An antibody Fv against a bacterial coiled coil protein

The target is a coiled coil domain-containing protein from Gammaproteobacteria: MSKSRDQMVAAIKAQLDETNEMLDDLEKKASKASSDAQAKYEEQIAKLQKQSEEVQTKLTEMAKAGEESWRELLAEAEKMRDAFIHSINYFRSQL

The starting Fv, with heavy (HC) and light (LC) chains each numbered sequentially: VH: EVQLQQPGPVLVKPGPSVKISCKASGFFLKNFHMHWVKQSHGKSLEWIGLVHMGDGKTYYNQQFKGKATLTVDTSSSTAYMDLNSLTSEDSAVYYCTRTKPSKSYMDVWGTGTTVTVSS VL: QIVLTQSPALMAASPGEKVTITCSVSSSIFSSYLHWYQQKSETSPKPWIYGASKLASGVPVRFSGSGSGTSYSLTISSMEAEDAATYYCQQSFDTPYTFGGGTKLEIK

Structure prediction before any mutation:
């Protein structure tokens, strides 16, 4: 196993963990919203949780990938992580 | 607040099926996966499978495929597990337990349902 | 499938003793997918440690978790009577999800 692969996976995982803590905080804030807003926030939270799951799935694929294939997955994982972070910041701005 | 309520002990005969409920309250149900776990007396825990509470999509442990059927009724906020073709080896405590898609650990467990299959 | 082997299966400790329970994983996984549950007699399991090292809500700070790859542990810095329970490790890295066989910890 390449040390570079493991280092890249660990770096993305750390950012994912930090972003998931922000998502937990946003879920808590959303649960205090008015009943009128709750359905909208539930749908947005479901999308954010799905994005997080997709990043986690990609990281698992990278961890299982051979030396030649993990680099192809890295760019995709970074793009998915960036999209997730962007979505979190957008949702936060709406609370 | 967050609760997963299961029925109490059931005693059933070999052969037919049993359906166990798991009623959820206190959270955004559609955002979670519901897992089912078997604990045989004095033994380890076995993962049966999961259902996504929002769309009903299921994933099974191969060992339980054909034995267990997982469903959800969103109108009643209830997940179900149907165990068919009961034998004494199905006697166990069955738990429902949830995971967030964003985290993979089982953070809330149901009260457990003891199933006893007797002759 | 990924097999989790816990050691020891049964142990006892006196109040104040340091306790270490181990979980060996048959193939390397990310530590964020290794979790511990506490189960007391006739009750449901409770989340205890998640992501190898993070304490679940309400877990006393005398508990800690560590490990990576194939080797993980749960440590109690100073045993208390209320810590007597069965502890299970669990992996969520690959399906089927699997549990260790459990470690029953008794108070002396």
């Amino acid at each position: 196993m390449s040390k570079s692969r493991d280092q890249m996976v660990a770096a993305i995982k750390a950012q994912l963990d930090e972003t998931n803590e922000m998502l937990d905080d946003l879920e808590k804030k959303a649960s205090k919203a008015s009943s009128d807003a709750q359905a909208k926030y539930e749908e947005q939270i479901a999308k954010l949780q799905k994005q997080s799951e997709e990043v986690q799935t990609k990281l698992t694929e990278m961890a299982k990938a051979g030396e030649e294939s993990w680099r192809e997955l890295l760019a995709e994982a970074e793009k998915m992580r960036d999209a997730f972070i962007h979505s979190i910041n957008y949702f936060r701005s709406q609370l | 607040e967050v609760q997963l309520q299961q029925p109490g002990p059931v005693l059933v005969k070999p052969g037919p099926s049993v359906k166990i409920s798991c009623k959820a309250s206190g959270f955004f149900l559609k955002n979670f996966h519901m897992h089912w776990v078997k604990q045989s007396h004095g033994k380890s825990l076995e993962w049966i499978g999961l259902v996504h509470m929002g769309d009903g999509k299921t994933y099974y442990n191969q060992q339980f495929k054909g034995k267990a059927t997982l469903t959800v009724d969103t109108s009643s906020s209830t997940a179900y597990m149907d165990l068919n073709s009961l034998t004494s080896e199905d006697s166990a405590v069955y738990y429902c337990t949830r995971t967030k898609p964003s985290k993979s650990y089982m953070d809330v467990w149901g009260t457990g349902t003891t199933v006893t299959v007797s002759s | 499938q990924i097999v989790l082997t816990q050691s020891p299966a049964l142990m006892a400790a006196s109040p104040g003793e340091k306790v270490t329970i181990t979980c060996s994983v048959s193939s390397s996984i990310f530590s964020s997918y290794l979790h511990w549950y506490q189960q007391k007699s006739e009750t449901s399991p409770k989340p205890w440690i998640y992501g190898a090292s993070k304490l679940a809500s309400g877990v006393p700070v005398r508990f800690s978790g560590s490990g990576s790859g194939t080797s993980y542990s749960l440590t109690i810095s100073s045993m208390e009577a209320e810590d007597a329970a069965t502890y299970y490790c669990q992996q969520s890295f690959d399906t089927p999800y699997t549990f260790g066989g459990g470690t029953k910890l008794e108070i002396k």

All structures and binding outcomes here are computer predictions, not measurements.

With HC N31K installed, the Fv is predicted to be an inferior binder to the starting design, which remains the reference. The asparagine, in CDR-H1, rests against target A46, whereas the mutant cannot be placed reliably on the target. A long, charged side chain may fit poorly beside that alanine in this setting, but there are no new contacts to confirm it.

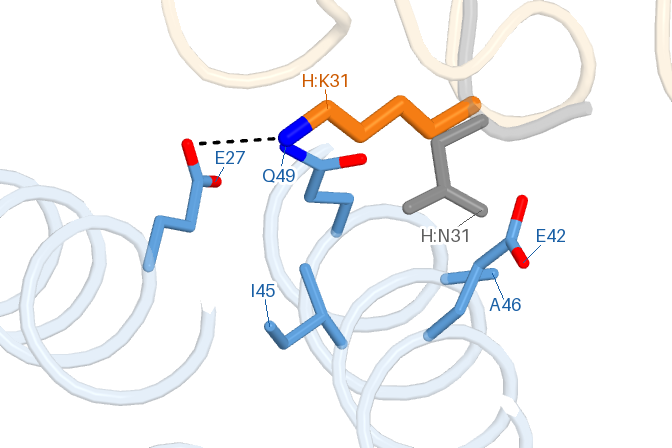
HC N31K near target E42, A46 and Q49, with the old side chain gray, the new one orange and target residues blue. Dashes in these pictures mark polar contacts in a single prediction; the text counts only contacts that most of the models share.

The mutant carrying LC F93L and LC D94N is modelled as a worse binder than the reference. In CDR-L3, the phenylalanine covers target T60, A63 and K64, and the aspartate forms a salt bridge with that same lysine. The mutant has no dependable pose. It gives up both an aromatic surface and a complementary charge, and either loss could be responsible.

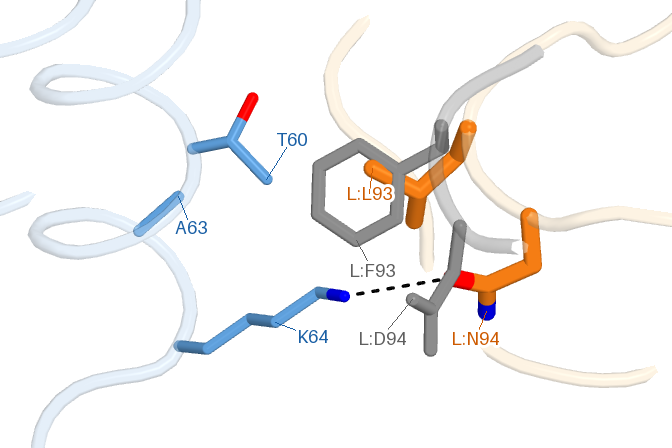
LC F93L and LC D94N beside target T60, A63 and K64.

Judged against the reference, the mutant with HC S102T and HC K103R has a firmer predicted hold. In CDR-H3, threonine keeps serine's packing and backbone hydrogen bond with target N20, loses the backbone bond to Q56, and reaches S52. Arginine preserves lysine's salt bridge to target D24 and also lies against N20. The added packing plausibly outweighs a lost contact between HC N31 and target A46, though neither mutation can be credited alone. Both enter the reference.

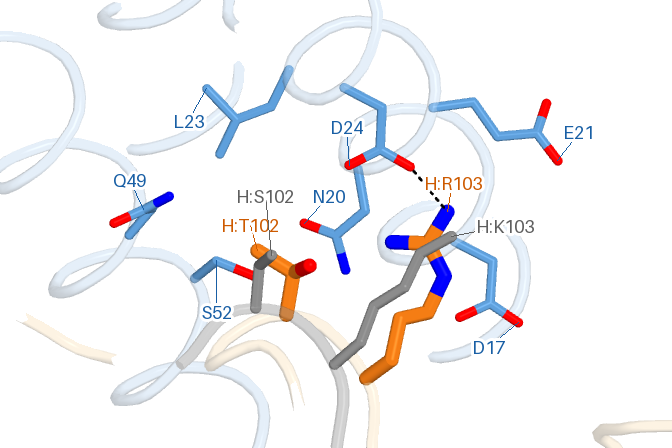
HC S102T and HC K103R among target N20, D24 and S52.

For the combination of HC P101Y, LC F30R and LC Y33M, binding is expected to be far weaker than the reference's. The proline sits against target Q49 and E53; in CDR-L1, the phenylalanine meets target D6, V9 and A63, and the tyrosine hydrogen-bonds to T60. No reliable complex emerges for the mutant. It relaxes a loop constraint, brings charge to a largely nonpolar patch and removes a hydroxyl, so the cause cannot be singled out.

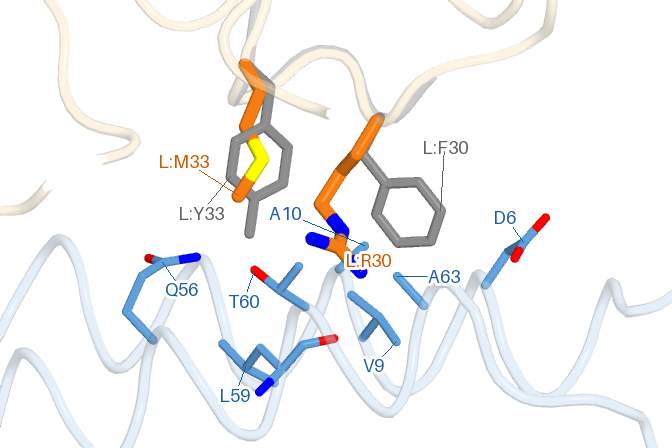
LC F30R and LC Y33M, laid onto the reference pose, near target D6, V9, T60 and A63.

HC R103I greatly weakens predicted binding. Arginine lies along target N20 and pairs with D24, while the isoleucine mutant finds no convincing placement. A short, branched hydrocarbon offers nothing to a carboxylate, which suggests that this position needs positive charge, reach or both.

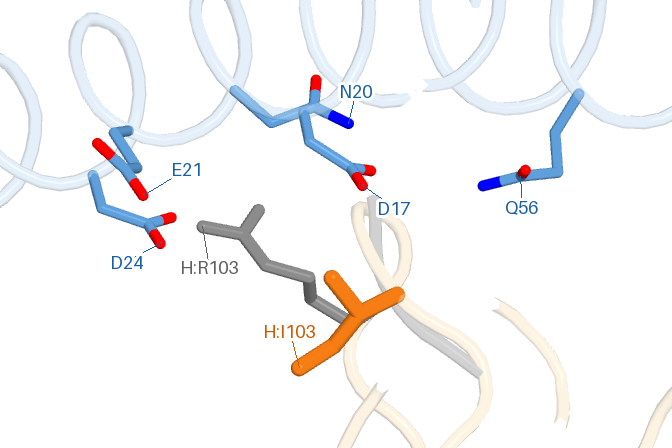
HC R103I near target N20, E21 and D24.

When HC P101T and LC F93I are examined together, the computed result is a large loss of binding relative to the reference. The proline's contacts with target Q49 and E53 and the phenylalanine's with A63 and K64 give way to an uncertain pose. Both rings are replaced by beta-branched side chains, which may alter loop shape as well as packing, but their effects cannot be separated.

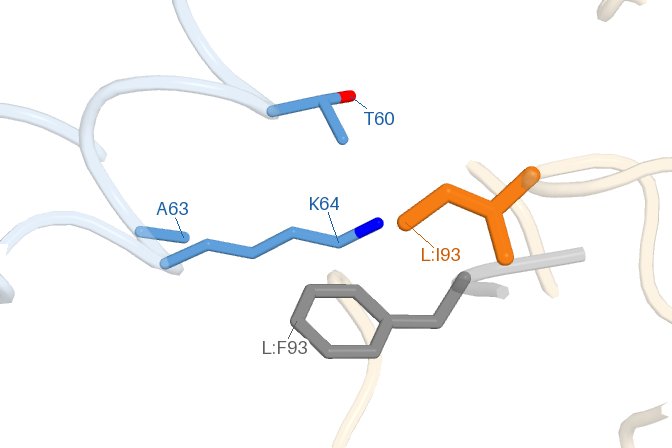
LC F93I beside target T60, A63 and K64.

With HC F28M and HC T102S in place, the Fv is predicted to be an inferior binder. In the reference, the CDR-H1 phenylalanine leans on target E42, and the threonine engages N20 and S52. The mutant's position on the target is unresolved. Exchanging a flat ring for a flexible chain could cost packing, as could removing the threonine's methyl group.

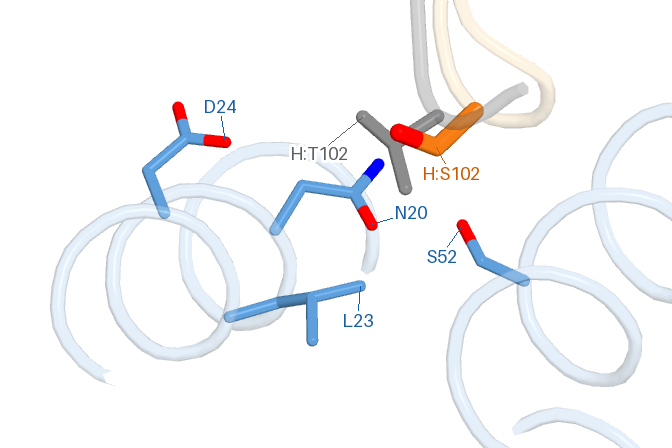
HC T102S near target N20, L23 and S52.

The mutant bearing LC F30L and LC Y33H is modelled as a better binder than the reference. Leucine retains the nonpolar contacts with target V9 and A63 and drops the one with acidic D6, while histidine maintains the hydrogen bond to T60. Elsewhere, HC T102 gains a backbone bond to target Q56, and LC K54 moves its salt bridge from target D17 to E21 while resting against D17. The smaller side chains may let the interface settle more favorably. Both are carried forward.

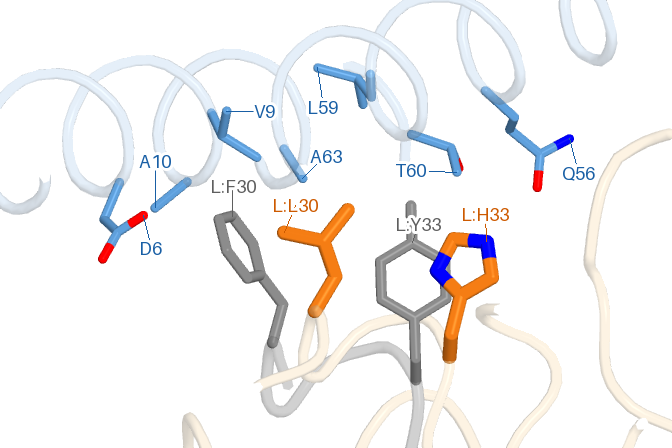
LC F30L and LC Y33H facing target D6, V9, T60 and A63.

Against this reference, the HC T102S mutant has a looser predicted hold. Threonine fits among target N20, Q49 and S52, with backbone hydrogen bonds to N20 and Q56; serine keeps only the bond to N20. HC P101 also loses its backbone bond to target Q56, although LC H33 gains a bond to that glutamine. In this background, the methyl group appears to help seat CDR-H3.

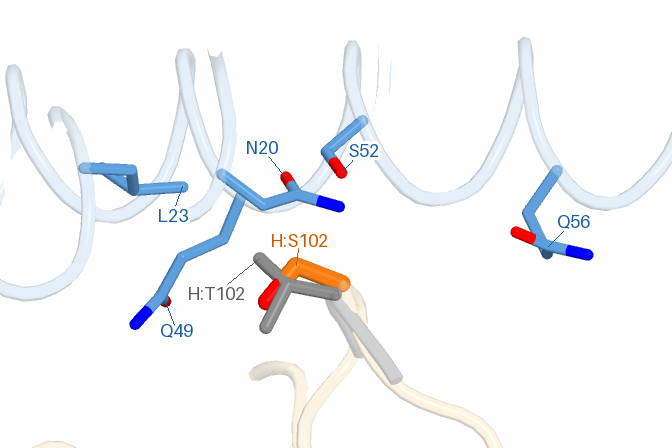
HC T102S among target N20, Q49, S52 and Q56.

For HC N31S with HC R103G, binding is expected to be much weaker than the reference's. The asparagine hydrogen-bonds to the backbone of target A46, and the arginine engages N20 and D24. The mutant yields no trustworthy pose. Glycine cannot form the salt bridge, so the result agrees with that for HC R103I, though the shorter serine may contribute.

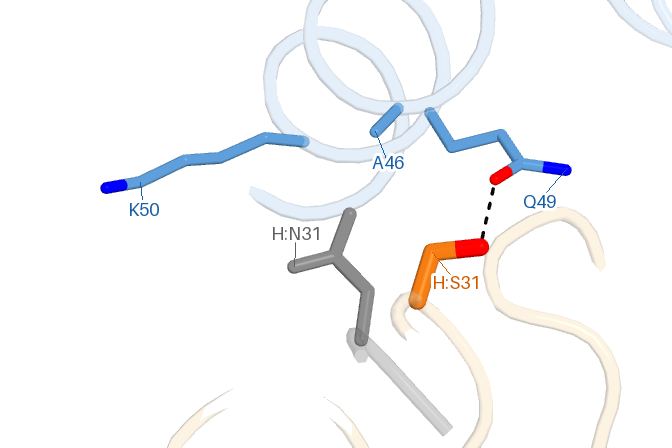
HC N31S near target A46, Q49 and K50.

Together, LC S32T and LC F93L weaken predicted binding. Threonine touches target K13 just as serine does. Leucine, however, only grazes target T60, A63 and K64, where phenylalanine packs closely and makes a backbone hydrogen bond to K64. The contacts point to the missing ring as the likelier cause, although the pair does not isolate it.

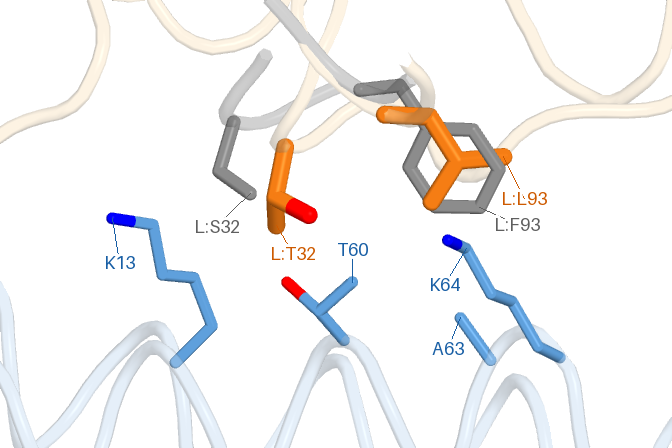
LC S32T and LC F93L with target K13, T60, A63 and K64.

When HC S104W is examined, the computed result is a gain in binding over the reference. This CDR-H3 serine scarcely reaches target Q56, whereas tryptophan lies against both Q56 and T57. The broad indole probably covers helical surface that was going unused, since even polar side chains offer carbon atoms for packing. LC K54 loses its contacts with target D17 and E21, apparently a lesser cost. The tryptophan joins the reference.

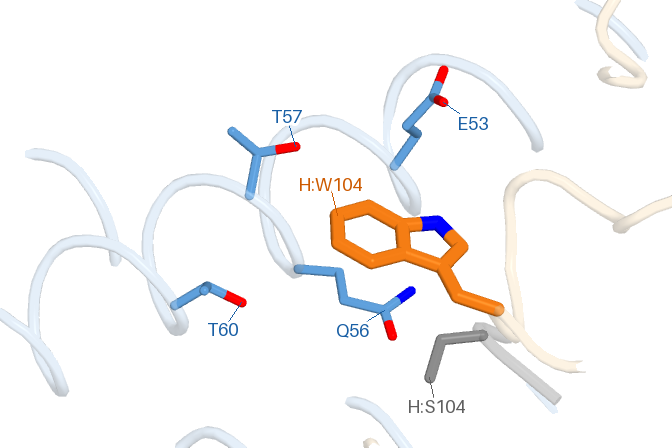
HC S104W beside target E53, Q56 and T57.

With HC M106F and LC H33Y installed, the Fv is predicted to be a superior binder. The restored tyrosine rests on target T60 and hydrogen-bonds to Q56, where histidine bonds only to T60. Neither residue at HC 106, in CDR-H3, makes a lasting target contact, so any effect there is presumably indirect. The tyrosine is the visible change at the interface, but the gain belongs to the pair, and both are kept.

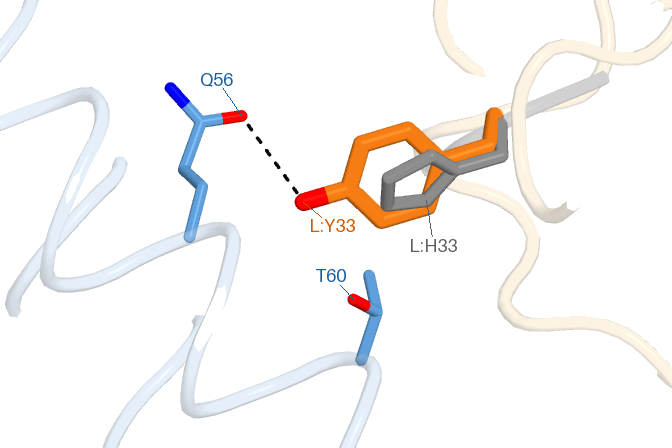
LC H33Y beside target Q56 and T60.

The mutant with HC T102S and LC D94E is modelled as a far worse binder than the reference. Serine keeps the backbone bond to target N20 but loses threonine's bond to Q56 and its packing against N20, L23 and Q49. Glutamate preserves the salt bridge to target K64 without aspartate's close packing. Both mutations conserve chemical character, so the loss probably reflects fit.

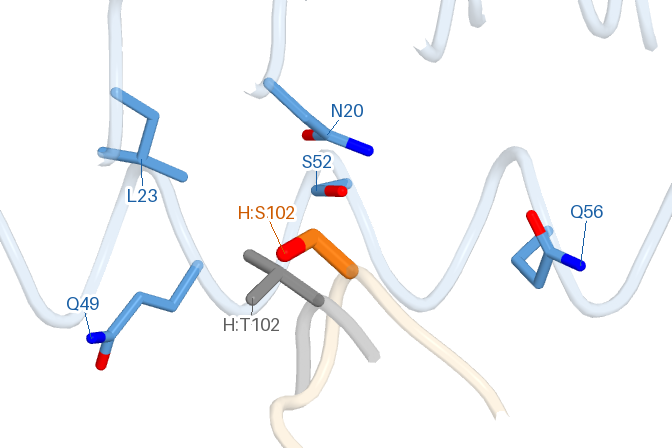
HC T102S among target N20, L23, Q49 and Q56.

Judged against the reference, the mutant combining HC N31K, HC T102S and LC D94E has a much looser predicted hold. Lysine forfeits the bond to the backbone of target A46 and finds no stable partner, and glutamate hardly reaches K64. The pose shifts, with serine hydrogen-bonding to target N20 and S52 and lying against S52 and E53, while HC P101 loses its contacts with E53 and Q56. New contacts from HC F28 to target I45 and from LC Y33 to target Q56 and T60 apparently do not compensate.

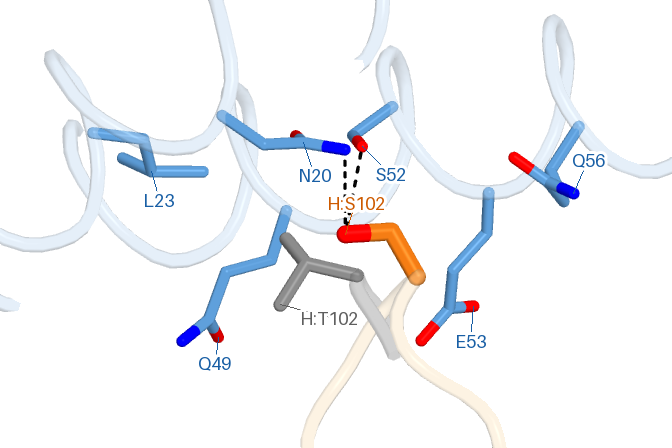
HC T102S near target N20, S52, E53 and Q56.

For HC N31K with HC T102S, binding is expected to be far weaker than the reference's. Lysine again lacks a steady partner, and serine leaves target N20 for S52 and E53. In the shifted pose, HC F28 gains target A30 and Q38 and HC L29 gains target E42, but HC P101 again loses target E53 and Q56. The large loss therefore does not require LC D94E, and may stem from unseating CDR-H3.

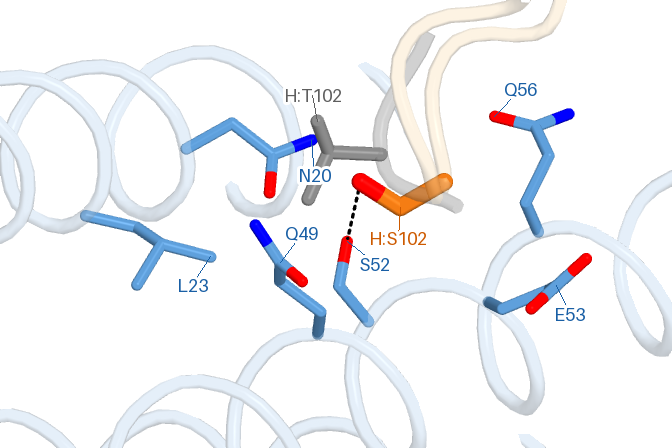
HC T102S with target N20, Q49, S52 and E53.

The combination of HC N31K, HC G54D and HC T102S improves predicted binding. Lysine now rests on target A46 in place of asparagine's hydrogen bond. Serine gives up threonine's contacts with target N20 and L23, keeps the backbone bond to Q56, and hydrogen-bonds to Q49. HC P101 loses its bond to target Q56, while HC F28 spreads onto target E27, A30 and S31. Only HC G54D distinguishes this mutant from the preceding one, so it accounts for the reversal, yet neither residue at this CDR-H2 position steadily touches the target. The contacts do not explain its action; replacing a flexible glycine may reshape the neighboring loops. All three mutations are retained.

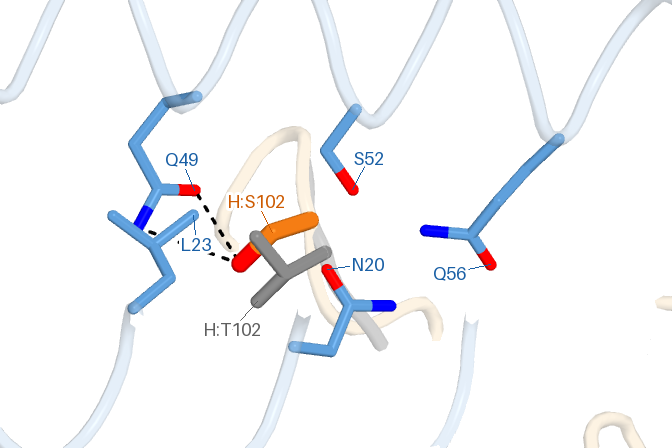
HC T102S beside target N20, Q49, S52 and Q56.

This mutant is the best design overall, with a confidently modelled interface and far stronger predicted binding than the start. It carries HC N31K, G54D, K103R, S104W and M106F, together with LC F30L: VH: EVQLQQPGPVLVKPGPSVKISCKASGFFLKKFHMHWVKQSHGKSLEWIGLVHMDDGKTYYNQQFKGKATLTVDTSSSTAYMDLNSLTSEDSAVYYCTRTKPSRWYFDVWGTGTTVTVSS VL: QIVLTQSPALMAASPGEKVTITCSVSSSILSSYLHWYQQKSETSPKPWIYGASKLASGVPVRFSGSGSGTSYSLTISSMEAEDAATYYCQQSFDTPYTFGGGTKLEIK

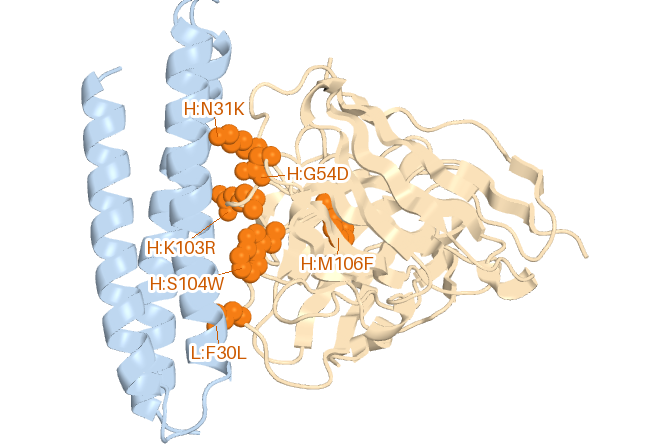
The final complex, with the target pale blue, the binder pale orange and side chains that differ from the start as orange spheres.

The predictions favor a binder that lays rings and nonpolar side chains along the target's helices and matches their exposed charges. In CDR-H3, this means positive residues at HC 100 and HC 103, facing target E27 and D24, proline at HC 101 against target Q49 and E53, and tryptophan at HC 104 over target E53, Q56 and T57. In CDR-H1, aromatic HC F28 occupies a broad patch that includes target A30, Y41 and I45.

On the light chain, the favored residues are leucine at LC 30 for target V9, L59 and A63, and a hydrogen-bonding ring at LC 33 for target Q56 and T60. Phenylalanine at LC 93 covers target T60, A63 and K64, and aspartate at LC 94 pairs with K64. These preferences, like those at HC 28 and HC 101, rest on combined mutations, and that at HC 100 rests on contacts alone.

The predictions disfavor removing the charge at HC 103, exchanging LC F93 for an aliphatic residue, and the combinations that replace HC P101. At HC 31 and HC 102 the choice depends on context: asparagine and threonine are favored while HC 54 is glycine, and lysine with serine comes out ahead only in the company of HC D54.